# Tuning a minibinder against antibiotic biosynthesis monooxygenase

The target is an antibiotic biosynthesis monooxygenase from Rhodobacterales.

Target sequence: MQLLIRFDTNDRAAFREAYDAAREDRDQAGLTQLQLWEEAETPDRVWALYGVSDEDRARGWLTRTAALAPHVRDHETHFLATATAP

Starting binder sequence: SSVLDLAVEIARNIVENQPRDGYRLTITEGNTRFEIEVRGGRITFTLTVNGRTYTRTATEDTAEEVARELVEEARA

Here is the predicted structure of the unmutated complex.
């Protein structure tokens, strides 16, 4: 399982500081950052891709992502499964 | 263990963190989409389950109860 998250940020630098400061919280939730992207032409939009080792902890972490609300005006999360599933 | 199971806790955390006006959160898992929008002192929950859409509007004081009612309606 993987998570794909789009963050539309208010201030990309402030967002990155808060995001980087929360690394241990993500680690404890079993999230492995596979990618972190910034859109080339959409100001302040950041995408993150995570590997998920524990679905319940990842869901718990999602309830806490509201703590990034001062830095994010909109975010969207997708739970993804490997396309090779029956 | 679905997005439905988390809706009340998400509602609580939204209220506790006092997001700016216009804040939106969307979570999609399988056939379930859960959206929250904070605008004008109102919190709007939109839940789509298997093609059916349920919408409720709450205030900060009622957000958890409204989210719970929305989930119960969607599961019925």
């Amino acid at each position: 399982m993987q998570l794909l998250i789009r963050f539309d940020t208010n201030d990309r630098a402030a967002f990155r500081e808060a995001y980087d400061a929360a690394r241990e919280d993500r680690d404890q939730a079993g999230l492995t950052q596979l990618q972190l992207w910034e859109e080339a032409e959409t100001p302040d939009r950041v995408w993150a891709l995570y590997g998920v080792s524990d679905e319940d902890r990842a869901r718990g972490w999602l309830t806490r992502t509201a703590a990034l609300a001062p830095h994010v005006r909109d975010h969207e999360t997708h739970f993804l499964a490997t396309a090779t599933a029956p | 263990s679905s997005v439905l199971d988390l809706a009340v806790e998400i509602a609580r955390n939204i209220v506790e963190n006092q997001p700016r006006d216009g804040y939106r959160l969307t979570i999609t898992e399988g056939n379930t989409r859960f959206e929250i929008e904070v605008r004008g002192g109102r919190i709007t929950f939109t839940l789509t389950v298997n093609g059916r859409t349920y919408t409720r509007t709450a205030t900060e004081d009622t957000a958890e109860e409204v989210a719970r009612e929305l989930v119960e309606e969607a599961r019925a």

All structures and binding effects described here are predicted by computer, not measured in a laboratory.

## The pairing strand and the first helix

Do the binder mutations Arg24→Gly and Glu29→Gly together raise predicted binding? They don't; they lower it sharply. In the parent, here the starting design, both residues sit on the first strand. Arg24 pairs its backbone with target Arg73 and His75 and rests against Asp74, while Glu29 forms a salt bridge with target Arg59 and touches Phe79. The mutant cannot be placed reliably on the target. Glycine removes the side-chain contacts and probably loosens the strand, though neither mutation can be blamed individually.

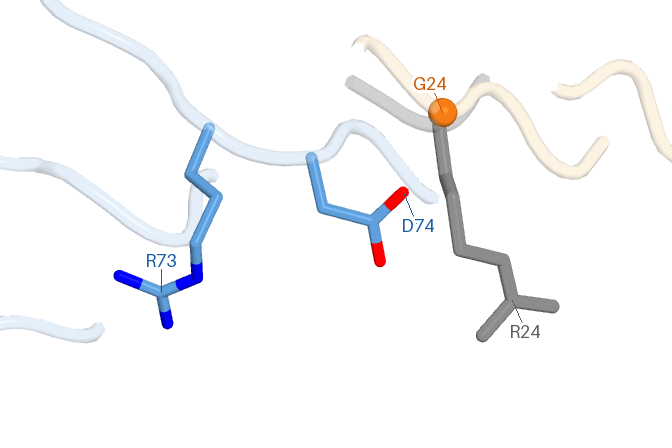
Binder Arg24→Gly near target Arg73 and Asp74, with the old side chain gray, the new one orange and target residues blue. Throughout, dashed lines are the polar contacts of just the one model drawn; a bond that most other predictions lack is treated as absent in the text.

Is Leu6→Met, in the binder's first helix, favourable or unfavourable for binding? Favourable, according to the prediction. Leucine lies against target Arg59 and Thr63; methionine keeps both contacts and also reaches Leu62. Its longer, flexible side chain probably fits this patch better. Elsewhere, binder Ser1 loses a backbone hydrogen bond to target Arg59, and binder Glu29 now lies near the like charge of target Glu55. This mutant becomes the parent.

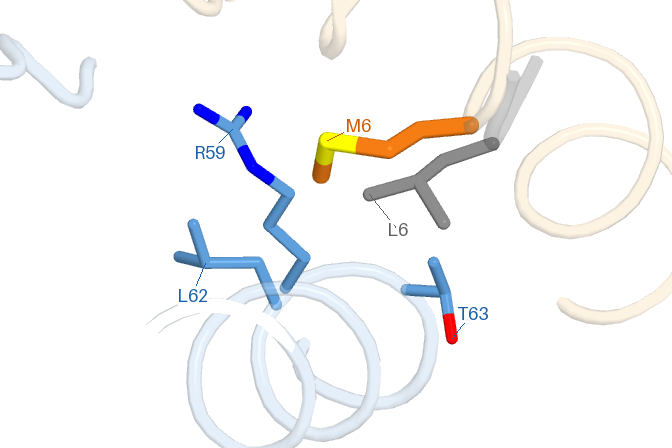
Binder Leu6→Met with target Arg59, Leu62 and Thr63.

Does Thr26→Lys, on the binder's first strand, help or harm predicted binding? Neither, really. Both residues pair their backbone with target His75 and Thr77 and lean on Glu76. Lysine adds a salt bridge to target Asp74 but also brings its positive charge close to target Arg6. Attraction and repulsion may cancel, and the parent keeps threonine.

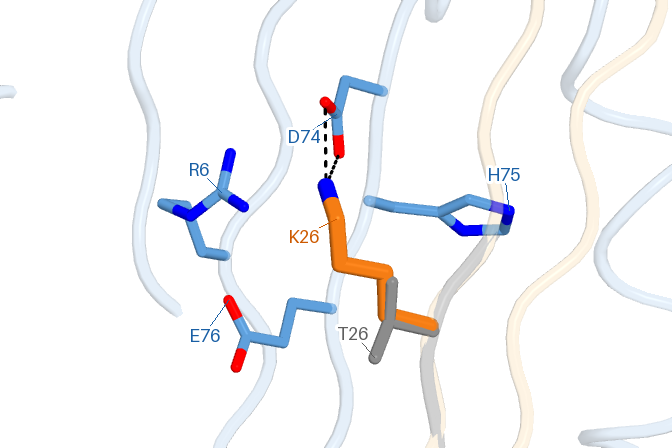
Binder Thr26→Lys with target Arg6, Asp74, His75 and Glu76.

Is complex formation favoured or disfavoured by Ile27→Thr, one step along the same strand? Strongly disfavoured, in the model. Isoleucine nestles against target Thr77 and Phe79, whereas threonine gives up that packing and makes a hydrogen bond to Thr77. The polar bond seems a poor substitute for hydrophobic contact with an aromatic ring, even though binder Glu29 also moves clear of target Glu55.

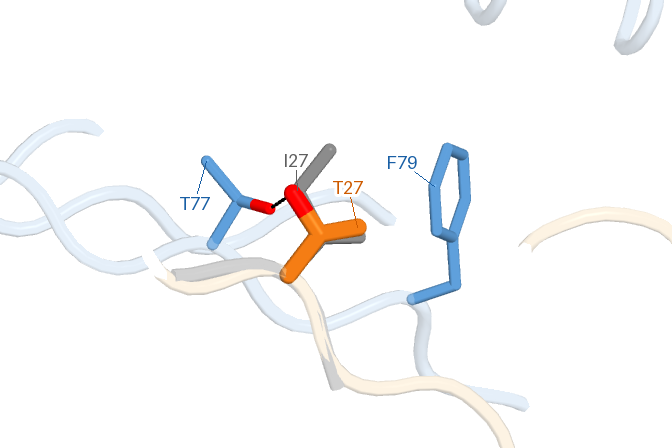
Binder Ile27→Thr beside target Thr77 and Phe79.

## The margins of the interface

What is the predicted effect of Ser2→Phe with Arg33→Lys on binding? Negative, and strongly so. In the parent, Ser2 in the N-terminal loop only grazes target Arg59, and Arg33 on the second strand only grazes target Glu76. The mutant has no dependable bound arrangement. A bulky phenylalanine may be hard to accommodate, but such faint contacts don't explain the loss or tell us which mutation causes it.

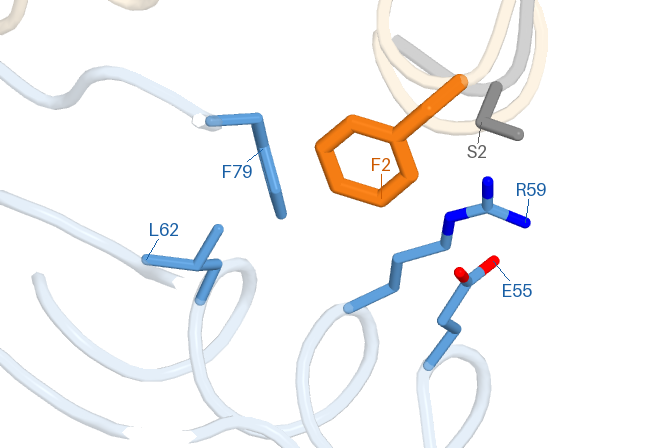
Binder Ser2→Phe with target Glu55, Arg59, Leu62 and Phe79.

Does combining Ile14→Arg with Thr26→Tyr raise binding? It doesn't; predicted binding falls steeply. The parent's Ile14, in the first helix, hardly meets target Ala66, while its Thr26 pairs with target His75 and Thr77 and touches Glu76. No convincing complex emerges for the mutant. Arginine might disturb the binder's own hydrophobic packing, or tyrosine might crowd the paired strands; the two possibilities cannot be separated here.

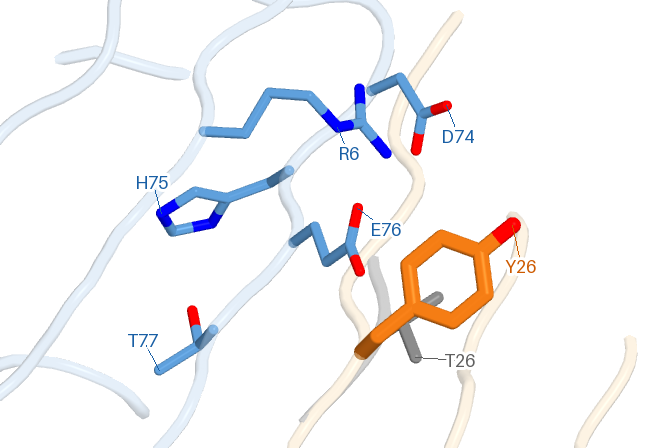
Binder Thr26→Tyr with target Arg6, Asp74, His75, Glu76 and Thr77.

## Along the strand and its neighbouring helix

Is Glu29→Val, on the binder's first strand, favourable or unfavourable for binding? It is predicted to be very unfavourable. Glutamate bridges to target Arg59 and lies against Phe79, although it also sits near the negative Glu55. With valine, the binder's position on the target becomes uncertain. A short, uncharged side chain cannot make the salt bridge and may fall short of Phe79, which apparently outweighs any relief from repulsion.

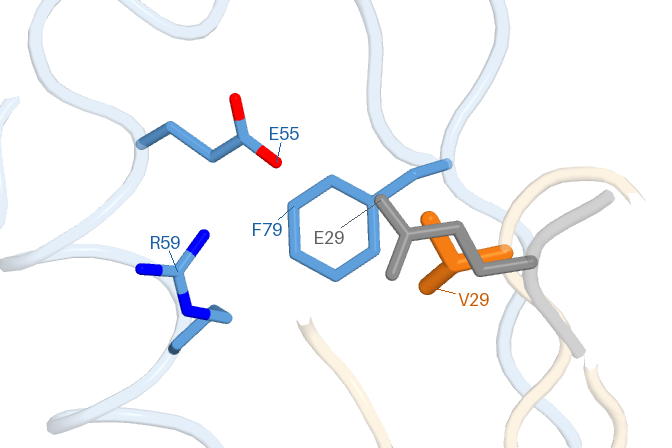
Binder Glu29→Val among target Glu55, Arg59 and Phe79.

Does Arg24→Thr, earlier in that strand, help or harm binding? It harms it, the prediction says. Threonine keeps the backbone hydrogen bonds to target Arg73 and His75 but loses arginine's contact with Asp74. Binder Ser1 regains its backbone hydrogen bond to target Arg59 without making up the difference. Threonine usually suits strands, so the likely cost is losing a long, positive side chain beside an acidic one.

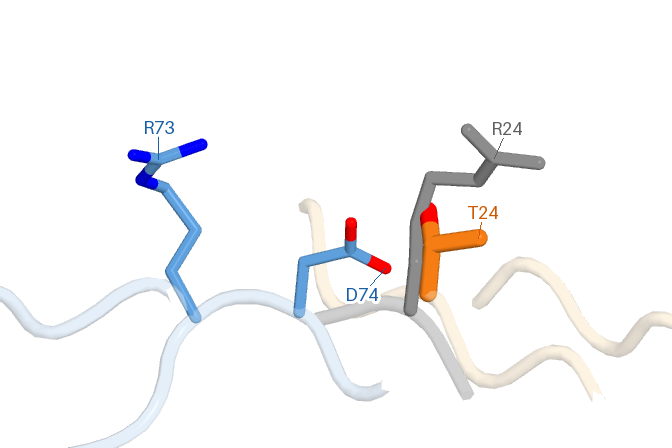
Binder Arg24→Thr beside target Arg73 and Asp74.

Is complex formation favoured or disfavoured by Thr26→Ile in the binder? Neither; predicted formation is essentially unaffected. Isoleucine preserves the backbone pairing with target His75 and Thr77 and the contact with Glu76. Both side chains branch at the beta carbon, a shape that suits strands, and threonine's hydroxyl appears dispensable. The parent stays as it is.

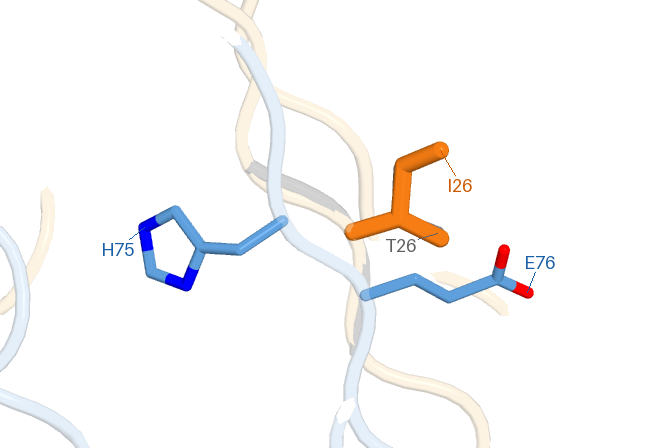
Binder Thr26→Ile beside target His75 and Glu76.

What is the predicted effect of Glu16→Ala plus Leu25→Met on binding? Positive. Binder position 16, in the first helix, has no lasting target contact before or after, and position 25, on the strand, rests against target His75 either way. The contacts therefore don't explain the gain. Alanine may stabilise the helix, or methionine may settle more comfortably against the histidine. Both mutations pass into the new parent.

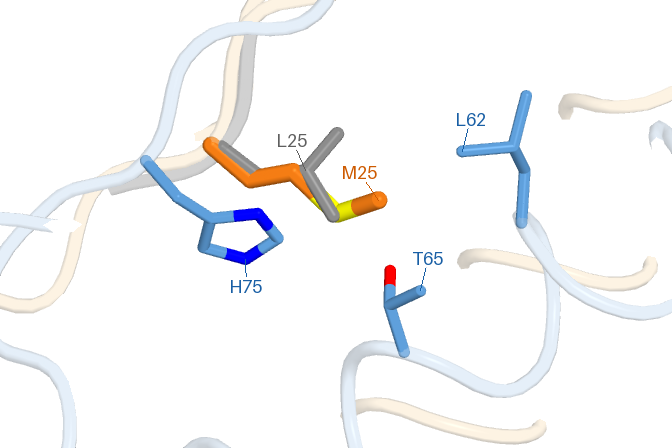
Binder Leu25→Met with target Leu62, Thr65 and His75.

Does reversing a charge on the binder's strand with Glu29→Arg raise binding? It doesn't; it lowers it in the model. Glutamate bridges to target Arg59 and sits near the like charge of Glu55. Arginine does the opposite, bridging to Glu55 and approaching Arg59, while still touching Phe79. Alongside the valine mutant, this suggests that a long side chain is useful here and that target Arg59 is the better salt-bridge partner.

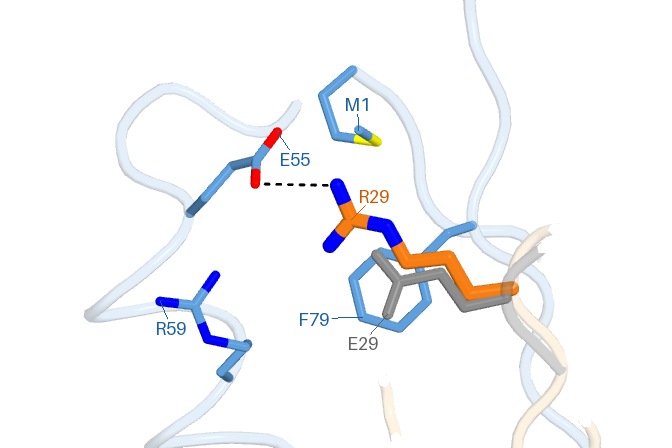
Binder Glu29→Arg with target Met1, Glu55, Arg59 and Phe79.

Is Asn17→Ile together with Thr26→Ile favourable or unfavourable? Neither; the computed effect on binding looks neutral. In the binder's first helix, Asn17 lies against target Ala66 and Ala67, whereas isoleucine only brushes Thr63, Ala66 and Ala69. Position 26 keeps its strand contacts. Elsewhere, binder Met6 gains contact with target Phe79, binder Asn13 loses its packing against target Thr63, and binder Arg24 nears the positive target Arg6. These shifts may balance out, and neither mutation is kept.

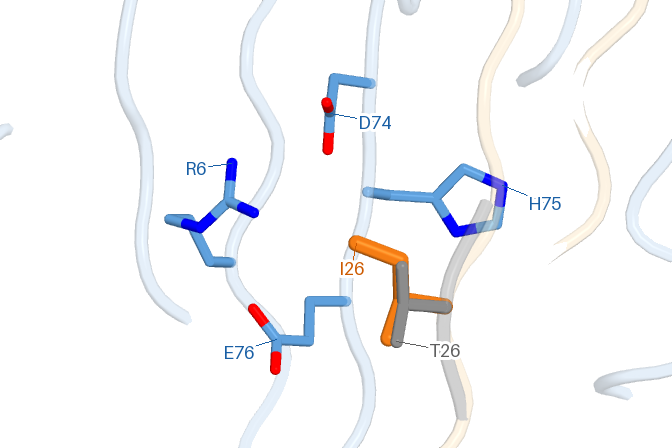
Binder Thr26→Ile with target Arg6, Asp74, His75 and Glu76.

## The binder's loops

Does Ser2→Ala help or harm the binder's predicted grip on the target? It harms it. In the current parent, Ser2 both touches target Arg59 and forms a hydrogen bond with it. Alanine still touches but, lacking a hydroxyl, loses the bond. That probably accounts for the decline, which comes even though binder Glu29 is no longer close to target Glu55.

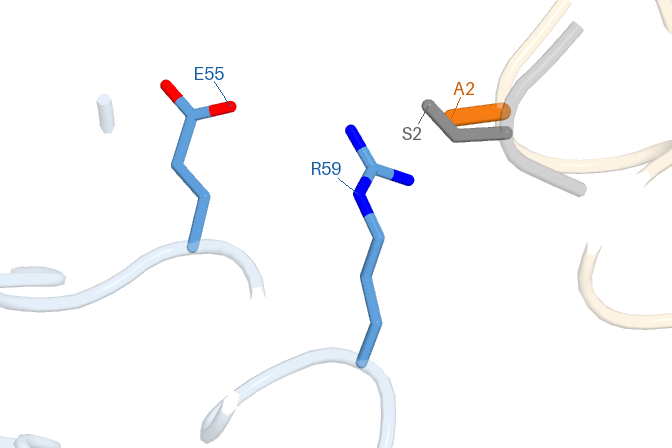
Binder Ser2→Ala near target Glu55 and Arg59.

Is complex formation favoured or disfavoured by Pro19→Phe, in the loop after the binder's first helix? Disfavoured, by prediction. Proline makes only glancing contact with target Ala69, and phenylalanine makes a fuller one, but binder Asn13 loses its packing against target Thr63. Proline's rigid ring may hold the loop in a shape that matters more than the added contact.

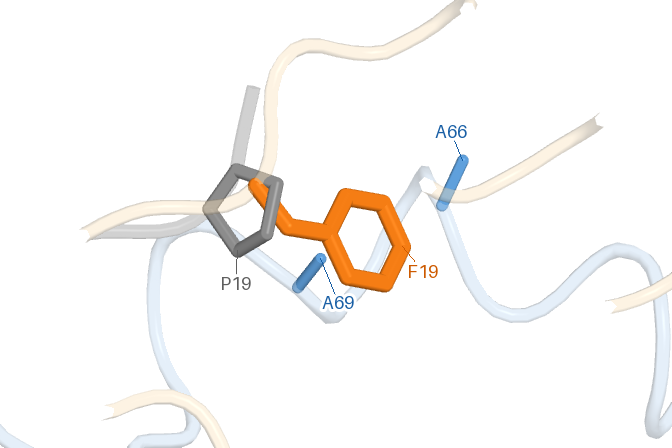
Binder Pro19→Phe near target Ala66 and Ala69.

## The strand beside target Phe79, and the outer scaffold

What effect is the binder mutation Ile27→His expected to have on binding? A strongly negative one. Isoleucine in this parent rests on target Phe79. Histidine touches both Phe79 and Thr77 and hydrogen-bonds to Thr77, including its backbone, while binder Glu29 moves away from target Glu55. The contacts alone don't explain the drop. Since threonine also fares badly here, the likely problem is burying polar atoms, whose new bonds may not repay the loss of water.

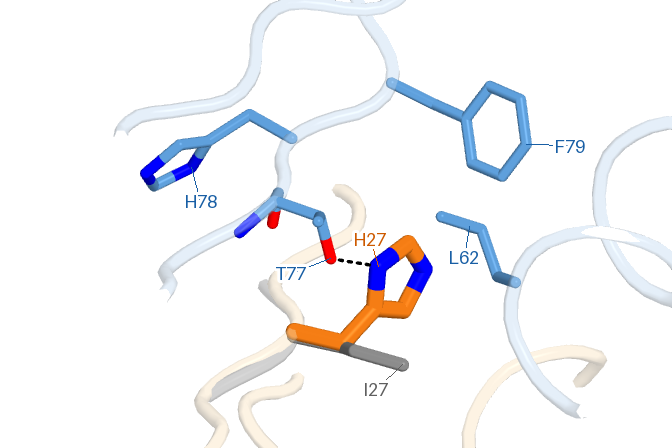
Binder Ile27→His with target Leu62, Thr77, His78 and Phe79.

Does Thr28→Ile, next along the binder's strand, raise predicted binding? It does. Threonine pairs its backbone with target Thr77 and Phe79. Isoleucine keeps that pairing and adds contacts with target Glu76 and His78, probably because its larger nonpolar side chain covers more of the neighbouring strand. Binder Ser1 also gains a hydrogen bond to target Arg59, while binder Ser2 loses its packing there and binder Arg24 loses a salt bridge to target Asp74. This mutant becomes the parent.

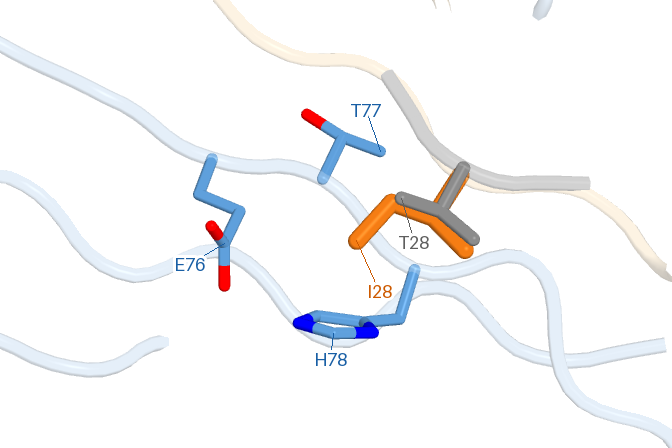
Binder Thr28→Ile beside target Glu76, Thr77 and His78.

Is the pair Thr53→Glu and Glu72→Ala favourable or unfavourable for binding? Neither; it looks neutral in the prediction. Position 53 lies on the binder's fourth strand and position 72 in its second helix. Neither consistently touches the target before or after mutation, which plausibly explains the flat result. The parent is retained.

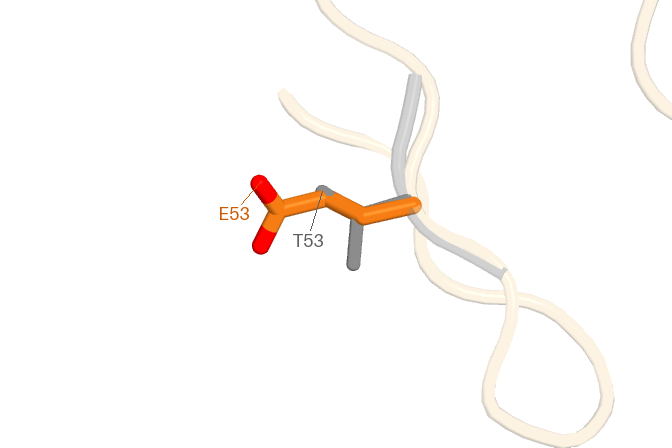
Binder Thr53→Glu, with no target residue close enough to be drawn.

## What this target wants from a binder

The best design overall carries Leu6→Met, Glu16→Ala, Leu25→Met and Thr28→Ile. It is predicted to bind far better than the starting design, with a confidently modelled interface.

Final binder sequence: SSVLDMAVEIARNIVANQPRDGYRMTIIEGNTRFEIEVRGGRITFTLTVNGRTYTRTATEDTAEEVARELVEEARA

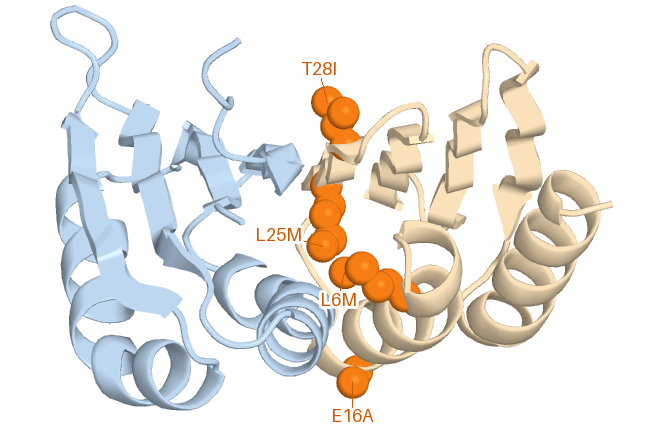
The whole final complex, with the target pale blue, the binder pale orange and the side chains that differ from the start shown as orange spheres.

The predictions favour a binder strand that pairs with the target's strand from Arg73 to Phe79, using the backbones of binder positions 24, 26 and 28. Their side chains have different needs. Position 24 prefers arginine to threonine beside target Asp74, position 26 accepts threonine, lysine or isoleucine, and position 28 benefits from isoleucine against target Glu76 and His78. Binder position 27 does best with hydrophobic isoleucine against target Phe79, and position 29 with glutamate reaching target Arg59. Binder Tyr23 and Met25 cover target His75, although the methionine's benefit is seen only together with Ala16.

The binder's first helix supplies the other main surface. Its Glu9, Ile10 and Asn13 gather around target Thr63, and a flexible, nonpolar methionine is favoured at position 6, where it reaches target Leu62. In the binder's loops, the predictions favour keeping Ser2 and Pro19.

They argue against polar residues at binder position 27, removing or reversing the charge at 29, and placing glycines at both 24 and 29. Extra hydrogen bonds or salt bridges are no guarantee of improvement: the predicted gains that can be traced to a single mutation both extend nonpolar side-chain contact while leaving the strand pairing intact.